Client: The target is bS6, a protein of the small ribosomal subunit, from Eubacteriales. The site spans several strands and neighboring loops, and the binder is an antibody Fv, numbered sequentially along each chain.

Target: MANQYQLITVLNPANGEEAVNSLIESIKSKIESGATIDALDNLGTKHLAYEINDQREGLYLKVVYTADSEFPKEIERVLNITDGVLRYLTVRVSE

Starting Fv: VH: QVQLVQSGAEVKKPGSSVKVSCKASGGKFSKSFFGWVRQAPGQGLEWMGVIWPFLGLLDYPQRFQGRVTITADESTATAYMELRSLRSDDTAVYYCARGNDWLLDAGASAYWGQGTLVTVSS VL: DIQMTQSPSSLSASVGDRVTITCRASDMITYLVNWYQHKPGEAPKLLIYSSYKLHTGVPSRFSGSGSGTDFTLTINNLQPEDFATYYCQQASFLPYSFGGGTKVEIK

Predicted structure:
């Protein structure tokens, strides 16, 4: 059964605009391999409320996608090993 | 369920600052955003900023940049909003707001504090 | 930043009426538009989230729709408790922003 999910990632912007844009495209491609992207929003670089991995800024990427219930685990596994991903949170869109 | 209880009303002089607290109960404190919204007399609702403790998100509208500081203390489950360099047009009711745990990304504020009146007069 | 232009700014209606409130975004946004009801002396109350989804406990006479730049809140069979001010809010981009509000008054 397909469900809609929202993924918010906090990406490390320190390696410059081209590097972070490449990371965004990589994440998009990995999600598209098993899901339909319903929305993808680059929320821009924001000041962090606290340091994450010595970073004071993070780029926030919001992706809404539709996939089978097992797919979010696969994407999270990939994110856990992807350089430049500081944080992420997946929420099933429901009521 | 989630409840948000704000600190009491304050009367302030121009040029001073105010810090409003918002104590949360229920839910997972850090997993949702906290927003601050105000309404001046005769005006509409106005976002002042958001904090999302788990994700480290902190964002302010440009008109408040430099004057507002929003923080969160997980150990006391309390969010704070400090507004500095107060002017008379900062007189307003200030609300804290919080998202649902399952609607974090919708940016929808399902829970609201009771509001805190801040009056700025000479 | 995204501006939300809400119309009308006020309207007068009778119990039983159908009223329609619109919001227009200054640029294309996603379906992440929320609607709130606000009465004097009370905190705002979430009615509709994600453009069309009814929040728990909200009567089914409230509905929402829209996409792109144009979003609508509809109240069918207006009841005495529905006289309030209504706000749209976009959550597609930070900072979030509210529309200017629509005051629904008894005719």
């Amino acid at each position: 059964m397909a469900n809609q999910y929202q993924l918010i990632t906090v990406l490390n912007p320190a390696n410059g605009e081209e590097a972070v844009n490449s990371l965004i495209e990589s994440i998009k491609s990995k999600i598209e391999s098993g899901a339909t992207i319903d929305a993808l929003d680059n929320l821009g670089t924001k000041h962090l409320a606290y340091e994450i991995n010595d970073q004071r800024e993070g780029l926030y990427l919001k992706v809404v996608y539709t996939a089978d219930s097992e797919f979010p685990k696969e994407i999270e596994r990939v994110l856990n090993i992807t350089d430049g991903v500081l944080r992420y949170l997946t929420v099933r869109v429901s009521e | 369920q989630v409840q948000l209880v704000q600190s009491g009303a304050e009367v302030k002089k121009p040029g001073s600052s105010v810090k409003v607290s918002c104590k949360a109960s229920g839910g997972k404190f850090s997993k949702s955003f906290f927003g601050w919204v105000r309404q001046a007399p005769g005006q509409g609702l106005e976002w002042m900023g958001v904090i999302w403790p788990f994700l480290g998100l902190l964002d302010y509208p440009q008109r408040f940049q430099g004057r507002v500081t929003i923080t969160a203390d997980e150990s006391t489950a309390t969010a704070y909003m400090e507004l500095r360099s107060l002017r008379s047009d900062d007189t307003a009711v200030y609300y804290c707001a919080r998202g649902n745990d399952w609607l974090l990304d919708a940016g929808a504020s399902a829970y609201w504090g009771q509001g805190t009146l801040v009056t700025v007069s000479s | 930043d995204i501006q939300m232009t809400q119309s009308p700014s006020s309207l007068s209606a009778s119990v039983g009426d159908r009223v329609t409130i619109t919001c227009r975004a200054s640029d294309m946004i996603t379906y992440l538009v929320n609607w709130y009801q606000h009465k004097p002396g009370e905190a705002p109350k979430l009615l509709i989230y994600s453009s069309y989804k009814l929040h728990t406990g909200v009567p089914s006479r409230f509905s929402g729709s829209g996409s792109g730049t144009d979003f609508t809140l509809t109240i069918n069979n207006l009841q005495p408790e529905d006289f309030a001010t209504y706000y749209c809010q976009q959550a597609s981009f930070l900072p979030y922003s509210f529309g200017g509000g629509t005051k629904v008054e008894i005719k």

Consultant: Every structure and binding outcome here is predicted, with nothing measured. Each candidate is compared with the template, the best design so far.

Client: Heavy-chain P53, in CDR-H2, hydrogen-bonds through its backbone to target Y50. Should P53L be avoided?

Consultant: No, it boosts predicted binding and enters the template. Leucine keeps the same bond, so contacts don't explain the gain. Removing proline's ring may let the loop settle more comfortably.

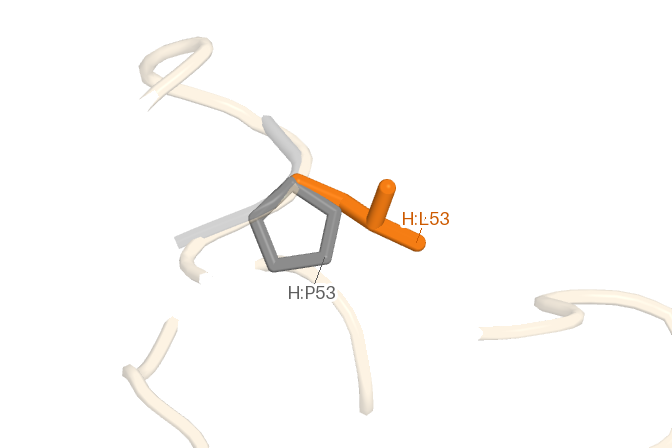
Heavy-chain P53L, with no target residue near enough to draw; close-ups show old side chains gray, new ones orange and target residues blue. Throughout, dashed lines are the polar contacts of just the one model drawn; the discussion ignores those that don't recur across predictions.

Client: Take heavy-chain D101W, L104Y and D105E. D101 grazes target V91, L104 packs against Q6, I8 and L89 through V91, and D105 meets I8. Stronger or weaker than the template?

Consultant: Much weaker, as modelled. W101 and E105 make only glancing contacts, while Y104 moves to target V93 and hydrogen-bonds to S94. The bulkier loop may fit the strands poorly.

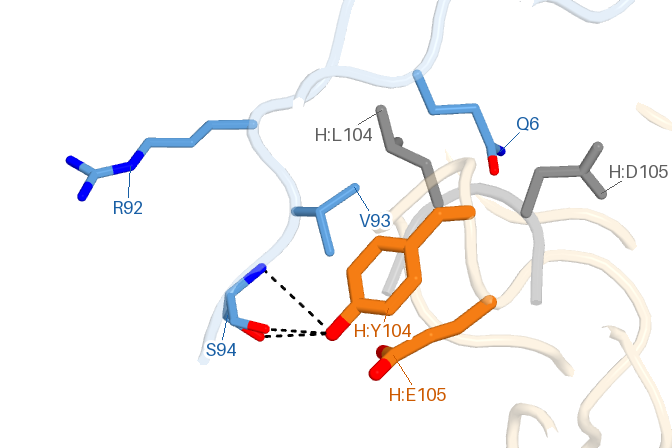
Heavy-chain L104Y and D105E near target Q6, V93 and S94, with the old binder overlaid on the new pose.

Client: Give me a call on heavy-chain L55T with light-chain L32T and L94R. L55 contacts target I8, V10 and Y60, L32 skims D41 and K62, and L94 rests on K46.

Consultant: Cut; predicted binding worsens sharply, and no reliable pose emerges. Threonine may underfill the hydrophobic patch, and arginine could repel target K46, but neither is tested alone.

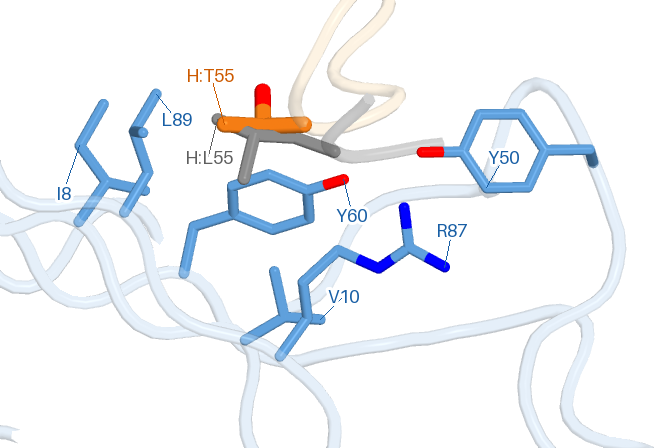
Heavy-chain L55T beside target I8, V10, Y60 and L89.

Client: Should heavy-chain W52F and L103N with light-chain Y31F be avoided? W52 sits against target I8, L103 brushes Q6, and Y31 lies on A39.

Consultant: Yes, predicted binding drops steeply. The placement is too uncertain to read contacts from, though a smaller ring over target I8 might contribute.

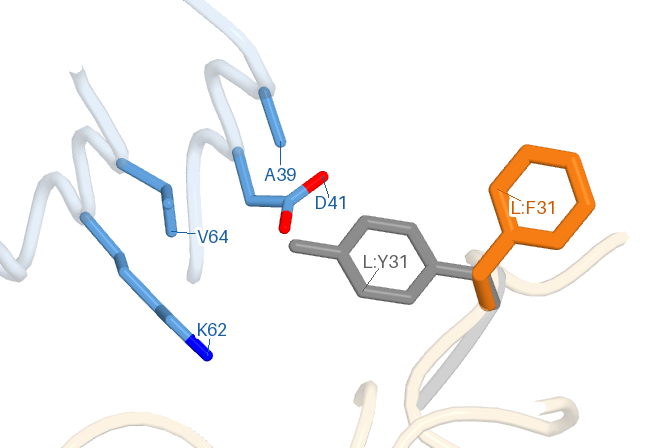
Light-chain Y31F near target A39, D41 and K62, with the variant overlaid on the earlier pose.

Client: How about heavy-chain L55F and D101E with light-chain S92Y? L55 covers target I8 and V10, while D101 grazes V91 and S92 grazes L43. Stronger or weaker?

Consultant: Weaker, by prediction. F55 extends its packing to target Y60 and R87 through L89, Y92 hydrogen-bonds to D41, and E101 has no lasting contact. Added contacts don't explain a loss; the larger side chains may strain the fit.

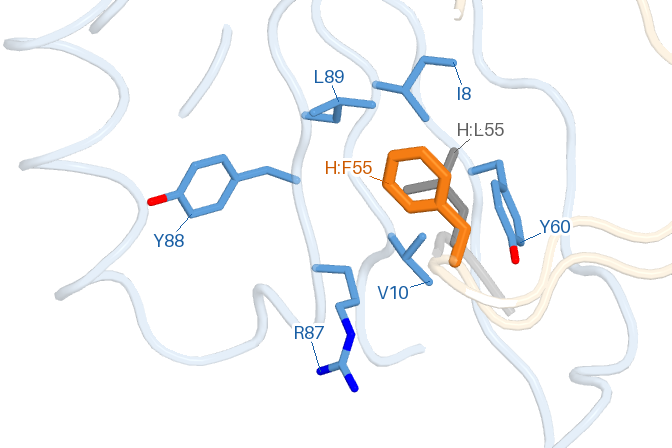
Heavy-chain L55F among target I8, V10, Y60 and R87 through L89.

Client: Heavy-chain G56 shares a backbone hydrogen bond with target A49. Keep, cut or indifferent on G56A?

Consultant: Indifferent; predicted binding is flat, so the template stands. Alanine keeps that bond, adds one to target Y60 and nestles against L48, Y50 and I52. Meanwhile heavy-chain L57 leaves target K46 and heavy-chain L104 leaves target L89, perhaps cancelling the benefit.

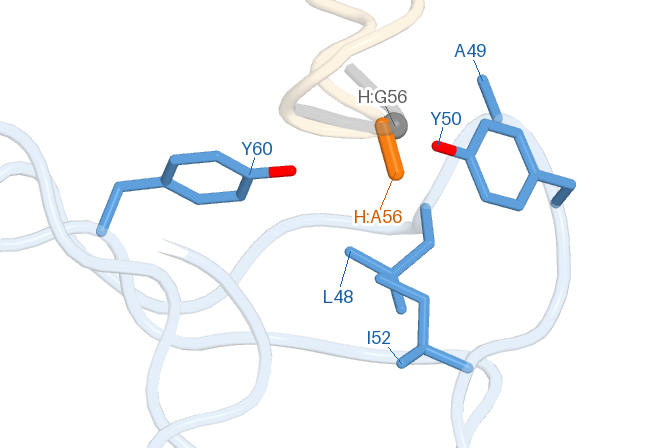
Heavy-chain G56A beside target L48, A49, Y50, I52 and Y60.

Client: Should heavy-chain L53M and L55G with light-chain T30V be avoided? L53 bonds to target Y50, L55 contacts I8, V10 and Y60, and T30 skims D41.

Consultant: Yes, predicted binding falls a long way, leaving no dependable pose. Glycine offers no side chain to cover target I8 and V10, which makes it a plausible suspect.

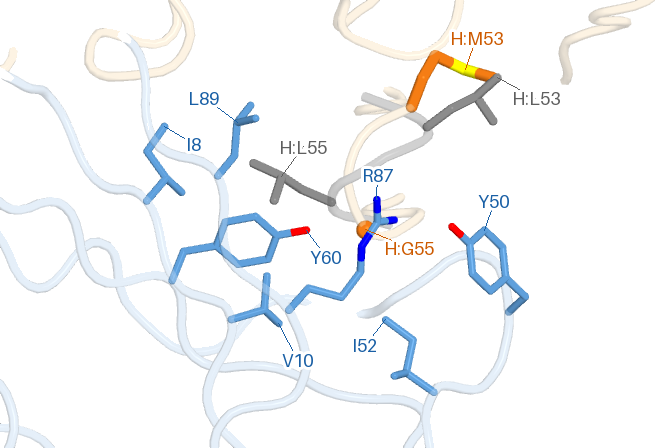
Heavy-chain L55G and L53M near target I8, V10, Y50 and Y60.

Client: Consider heavy-chain L104K and D105Y with light-chain Y31G. L104 lies across the strands around target L89, D105 meets I8, and Y31 meets A39. Stronger or weaker?

Consultant: Neither; it is predicted about on par, and isn't adopted. K104 makes only faint contacts, Y105 rests on target Q6, and G31 disengages. Light-chain Y49 and H55 reach target E95, and light-chain K53 bonds to target Q4, possibly compensating.

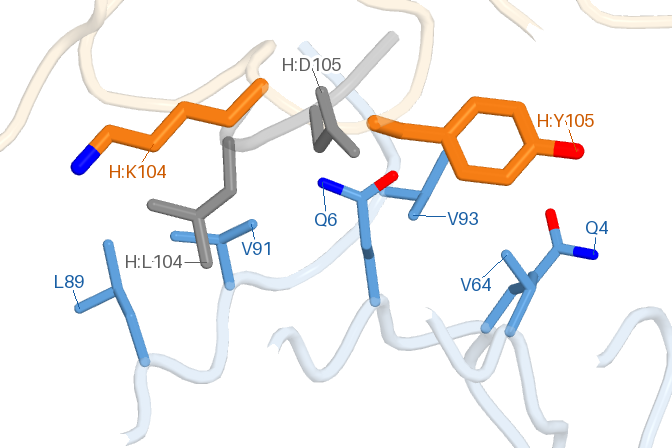
Heavy-chain D105Y and L104K near target Q6, L89 and V91, with the old binder overlaid on the new pose.

Client: Your call on heavy-chain F54S and L58E with light-chain T30V? F54 bonds to target Y50 and covers L89, L58 rests on A49, and T30 skims D41.

Consultant: Cut; predicted binding is far worse, with no trustworthy placement. Both heavy-chain swaps put polar groups against nonpolar surface, which probably costs packing.

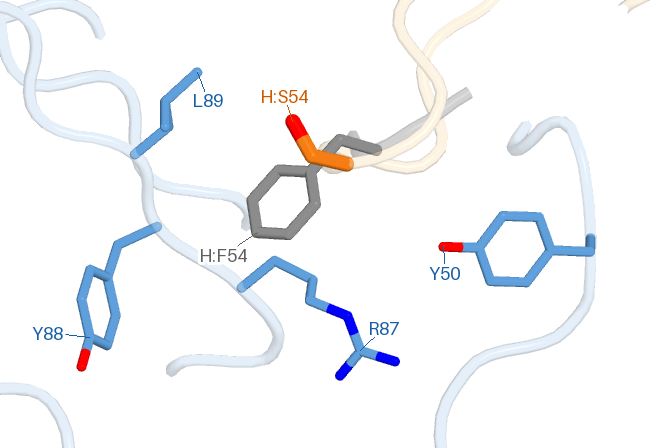
Heavy-chain F54S near target Y50, R87, Y88 and L89.

Client: Should heavy-chain S30R, G56A and G107N be avoided? G56 bonds to target A49; the others have no lasting contact.

Consultant: No, they boost predicted binding, and all enter the template. A56 again meets target L48, Y50 and I52, N107 brushes Q6 and K62, and R30 hydrogen-bonds to Y50 despite the like-charged R87 nearby. Light-chain Y31 also gains a bond to target Q4. Since G56A alone is neutral, the gain probably needs at least one companion swap.

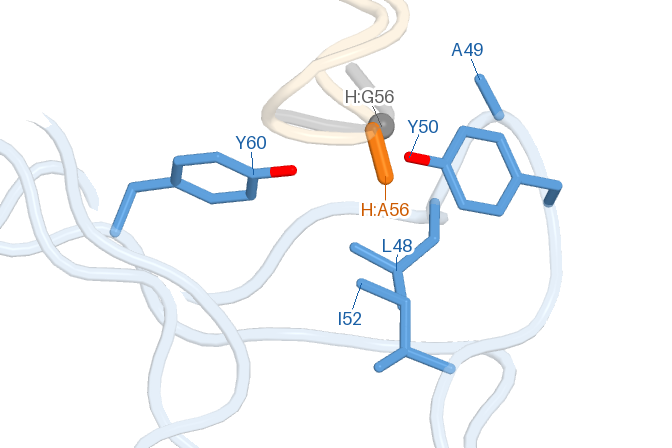
Heavy-chain G56A against target L48, A49, Y50, I52 and Y60.

Client: Now heavy-chain F54V and A56Y with light-chain L94E. F54 contacts target R87 and L89, A56 sits against the L48 to I52 loop and Y60, and L94 rests on K46. Stronger or weaker?

Consultant: Far weaker, in the prediction. V54 keeps its contacts, but E94 only grazes target K46, and Y56 reaches R87 while losing the Y60 bond. Heavy-chain R30 and L53 both lose their bonds to target Y50, suggesting tyrosine crowds a spot suited to small residues.

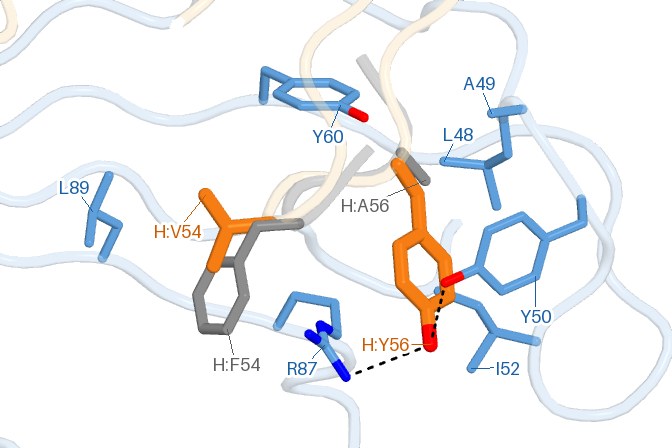
Heavy-chain A56Y and F54V near target L48, Y50, Y60, R87 and L89.

Client: Neither heavy-chain K31 nor W102 steadily touches the target. Keep or cut K31R with W102S?

Consultant: Keep; predicted binding improves, and both join the template. R31 just reaches target L89, and S102 just reaches V91. Shedding tryptophan's bulk may let the Fv reseat, since light-chain K53 and F93 now meet target V93 and L43, respectively.

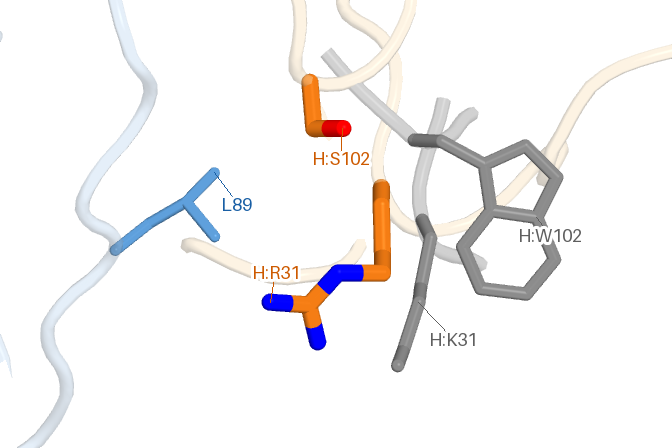
Heavy-chain W102S and K31R, with target L89.

Client: Heavy-chain L57 packs against and hydrogen-bonds to target Y60, and heavy-chain L58 rests on target A49. Should L57F with L58I be avoided?

Consultant: Yes, predicted binding drops heavily. F57 lies against target K46 and Y60 without the bond, I58 stays on A49, and light-chain F93 leaves target L43. Such modest changes don't explain so large a fall.

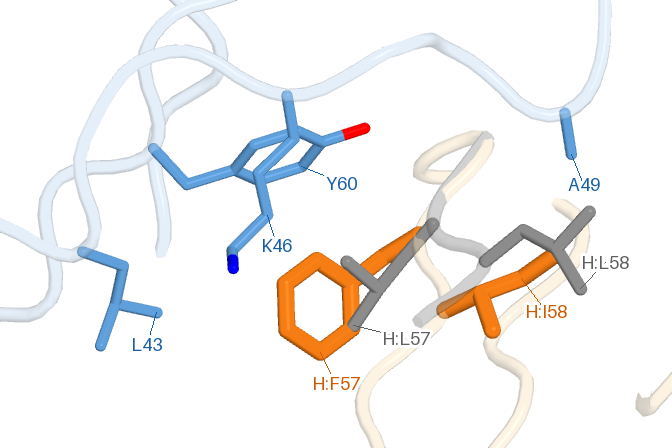
Heavy-chain L57F and L58I near target L43, K46, A49 and Y60.

Client: And heavy-chain F54L and L57F with light-chain L94D? F54 contacts target Y50 and L89, L57 contacts Y60, and L94 rests on K46. Stronger or weaker?

Consultant: Stronger, as computed, so this becomes the template. L54 still covers target L89, and F57 meets K46 and Y60. D94 forms a salt bridge with target K46, replacing the one from heavy-chain D59. That pairing may help, though charge alone seems insufficient given the glutamate candidate. F57 is evidently tolerated here, so its earlier loss may reflect L58I or different neighbors.

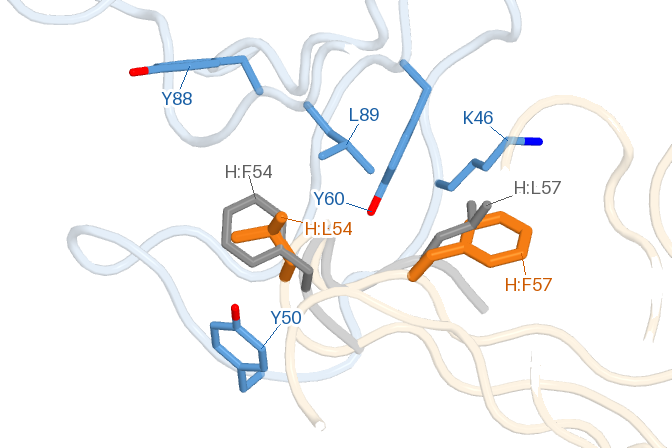
Heavy-chain F54L and L57F near target K46, Y50, Y60 and L89.

Client: What's your call on heavy-chain F34H and A106G with light-chain T30I? None of the old residues has a steady target contact.

Consultant: Cut; predicted binding worsens. H34 and G106 stay out of contact, and I30 skims target D38 and A39. The pose shifts: heavy-chain D59 regains target K46, but light-chain K53 loses its bond to target S94. The swaps may disturb loop support indirectly.

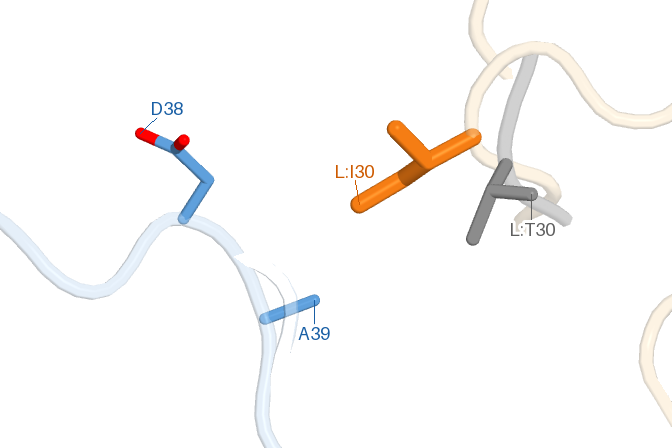
Light-chain T30I near target D38 and A39, with the old binder overlaid on the new pose.

Client: Which design comes out best?

Consultant: The one carrying heavy-chain S30R, K31R, P53L, F54L, G56A, L57F, W102S and G107N with light-chain L94D. Its predicted binding is far better than the start's, with a confidently modelled interface.

Final Fv: VH: QVQLVQSGAEVKKPGSSVKVSCKASGGKFRRSFFGWVRQAPGQGLEWMGVIWLLLAFLDYPQRFQGRVTITADESTATAYMELRSLRSDDTAVYYCARGNDSLLDANASAYWGQGTLVTVSS VL: DIQMTQSPSSLSASVGDRVTITCRASDMITYLVNWYQHKPGEAPKLLIYSSYKLHTGVPSRFSGSGSGTDFTLTINNLQPEDFATYYCQQASFDPYSFGGGTKVEIK

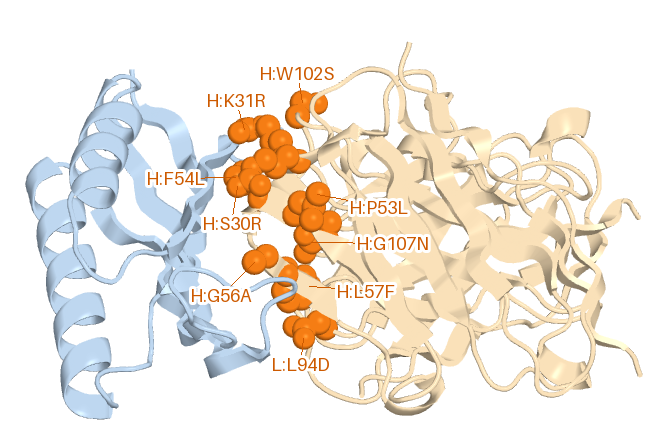
The final complex, target pale blue and binder pale orange, with side chains that differ from the start as orange spheres.

Client: So what does this target want?

Consultant: The predictions favor a hydrophobic CDR-H2. That means heavy-chain leucine at 55 over target I8, V10 and L89, with heavy-chain W52 and leucine or phenylalanine at 54 also covering L89. Heavy-chain 53 does better as leucine than proline, 56 suits a small residue, and their backbones bond to target Y50, A49 and Y60. Heavy-chain F57 and L58 rest on target Y60 and A49, respectively.

At the edges, the favored design places light-chain D94 opposite target K46, heavy-chain L104 on target V91, and polar heavy-chain D105 and light-chain K53 at target S94.

The predictions discourage shrinking or enlarging heavy-chain 55, polar residues at heavy-chain 54 or 58, bulk at heavy-chain 56, and positive charge facing target K46. Those cautions are inferences, since each comes from swaps made together.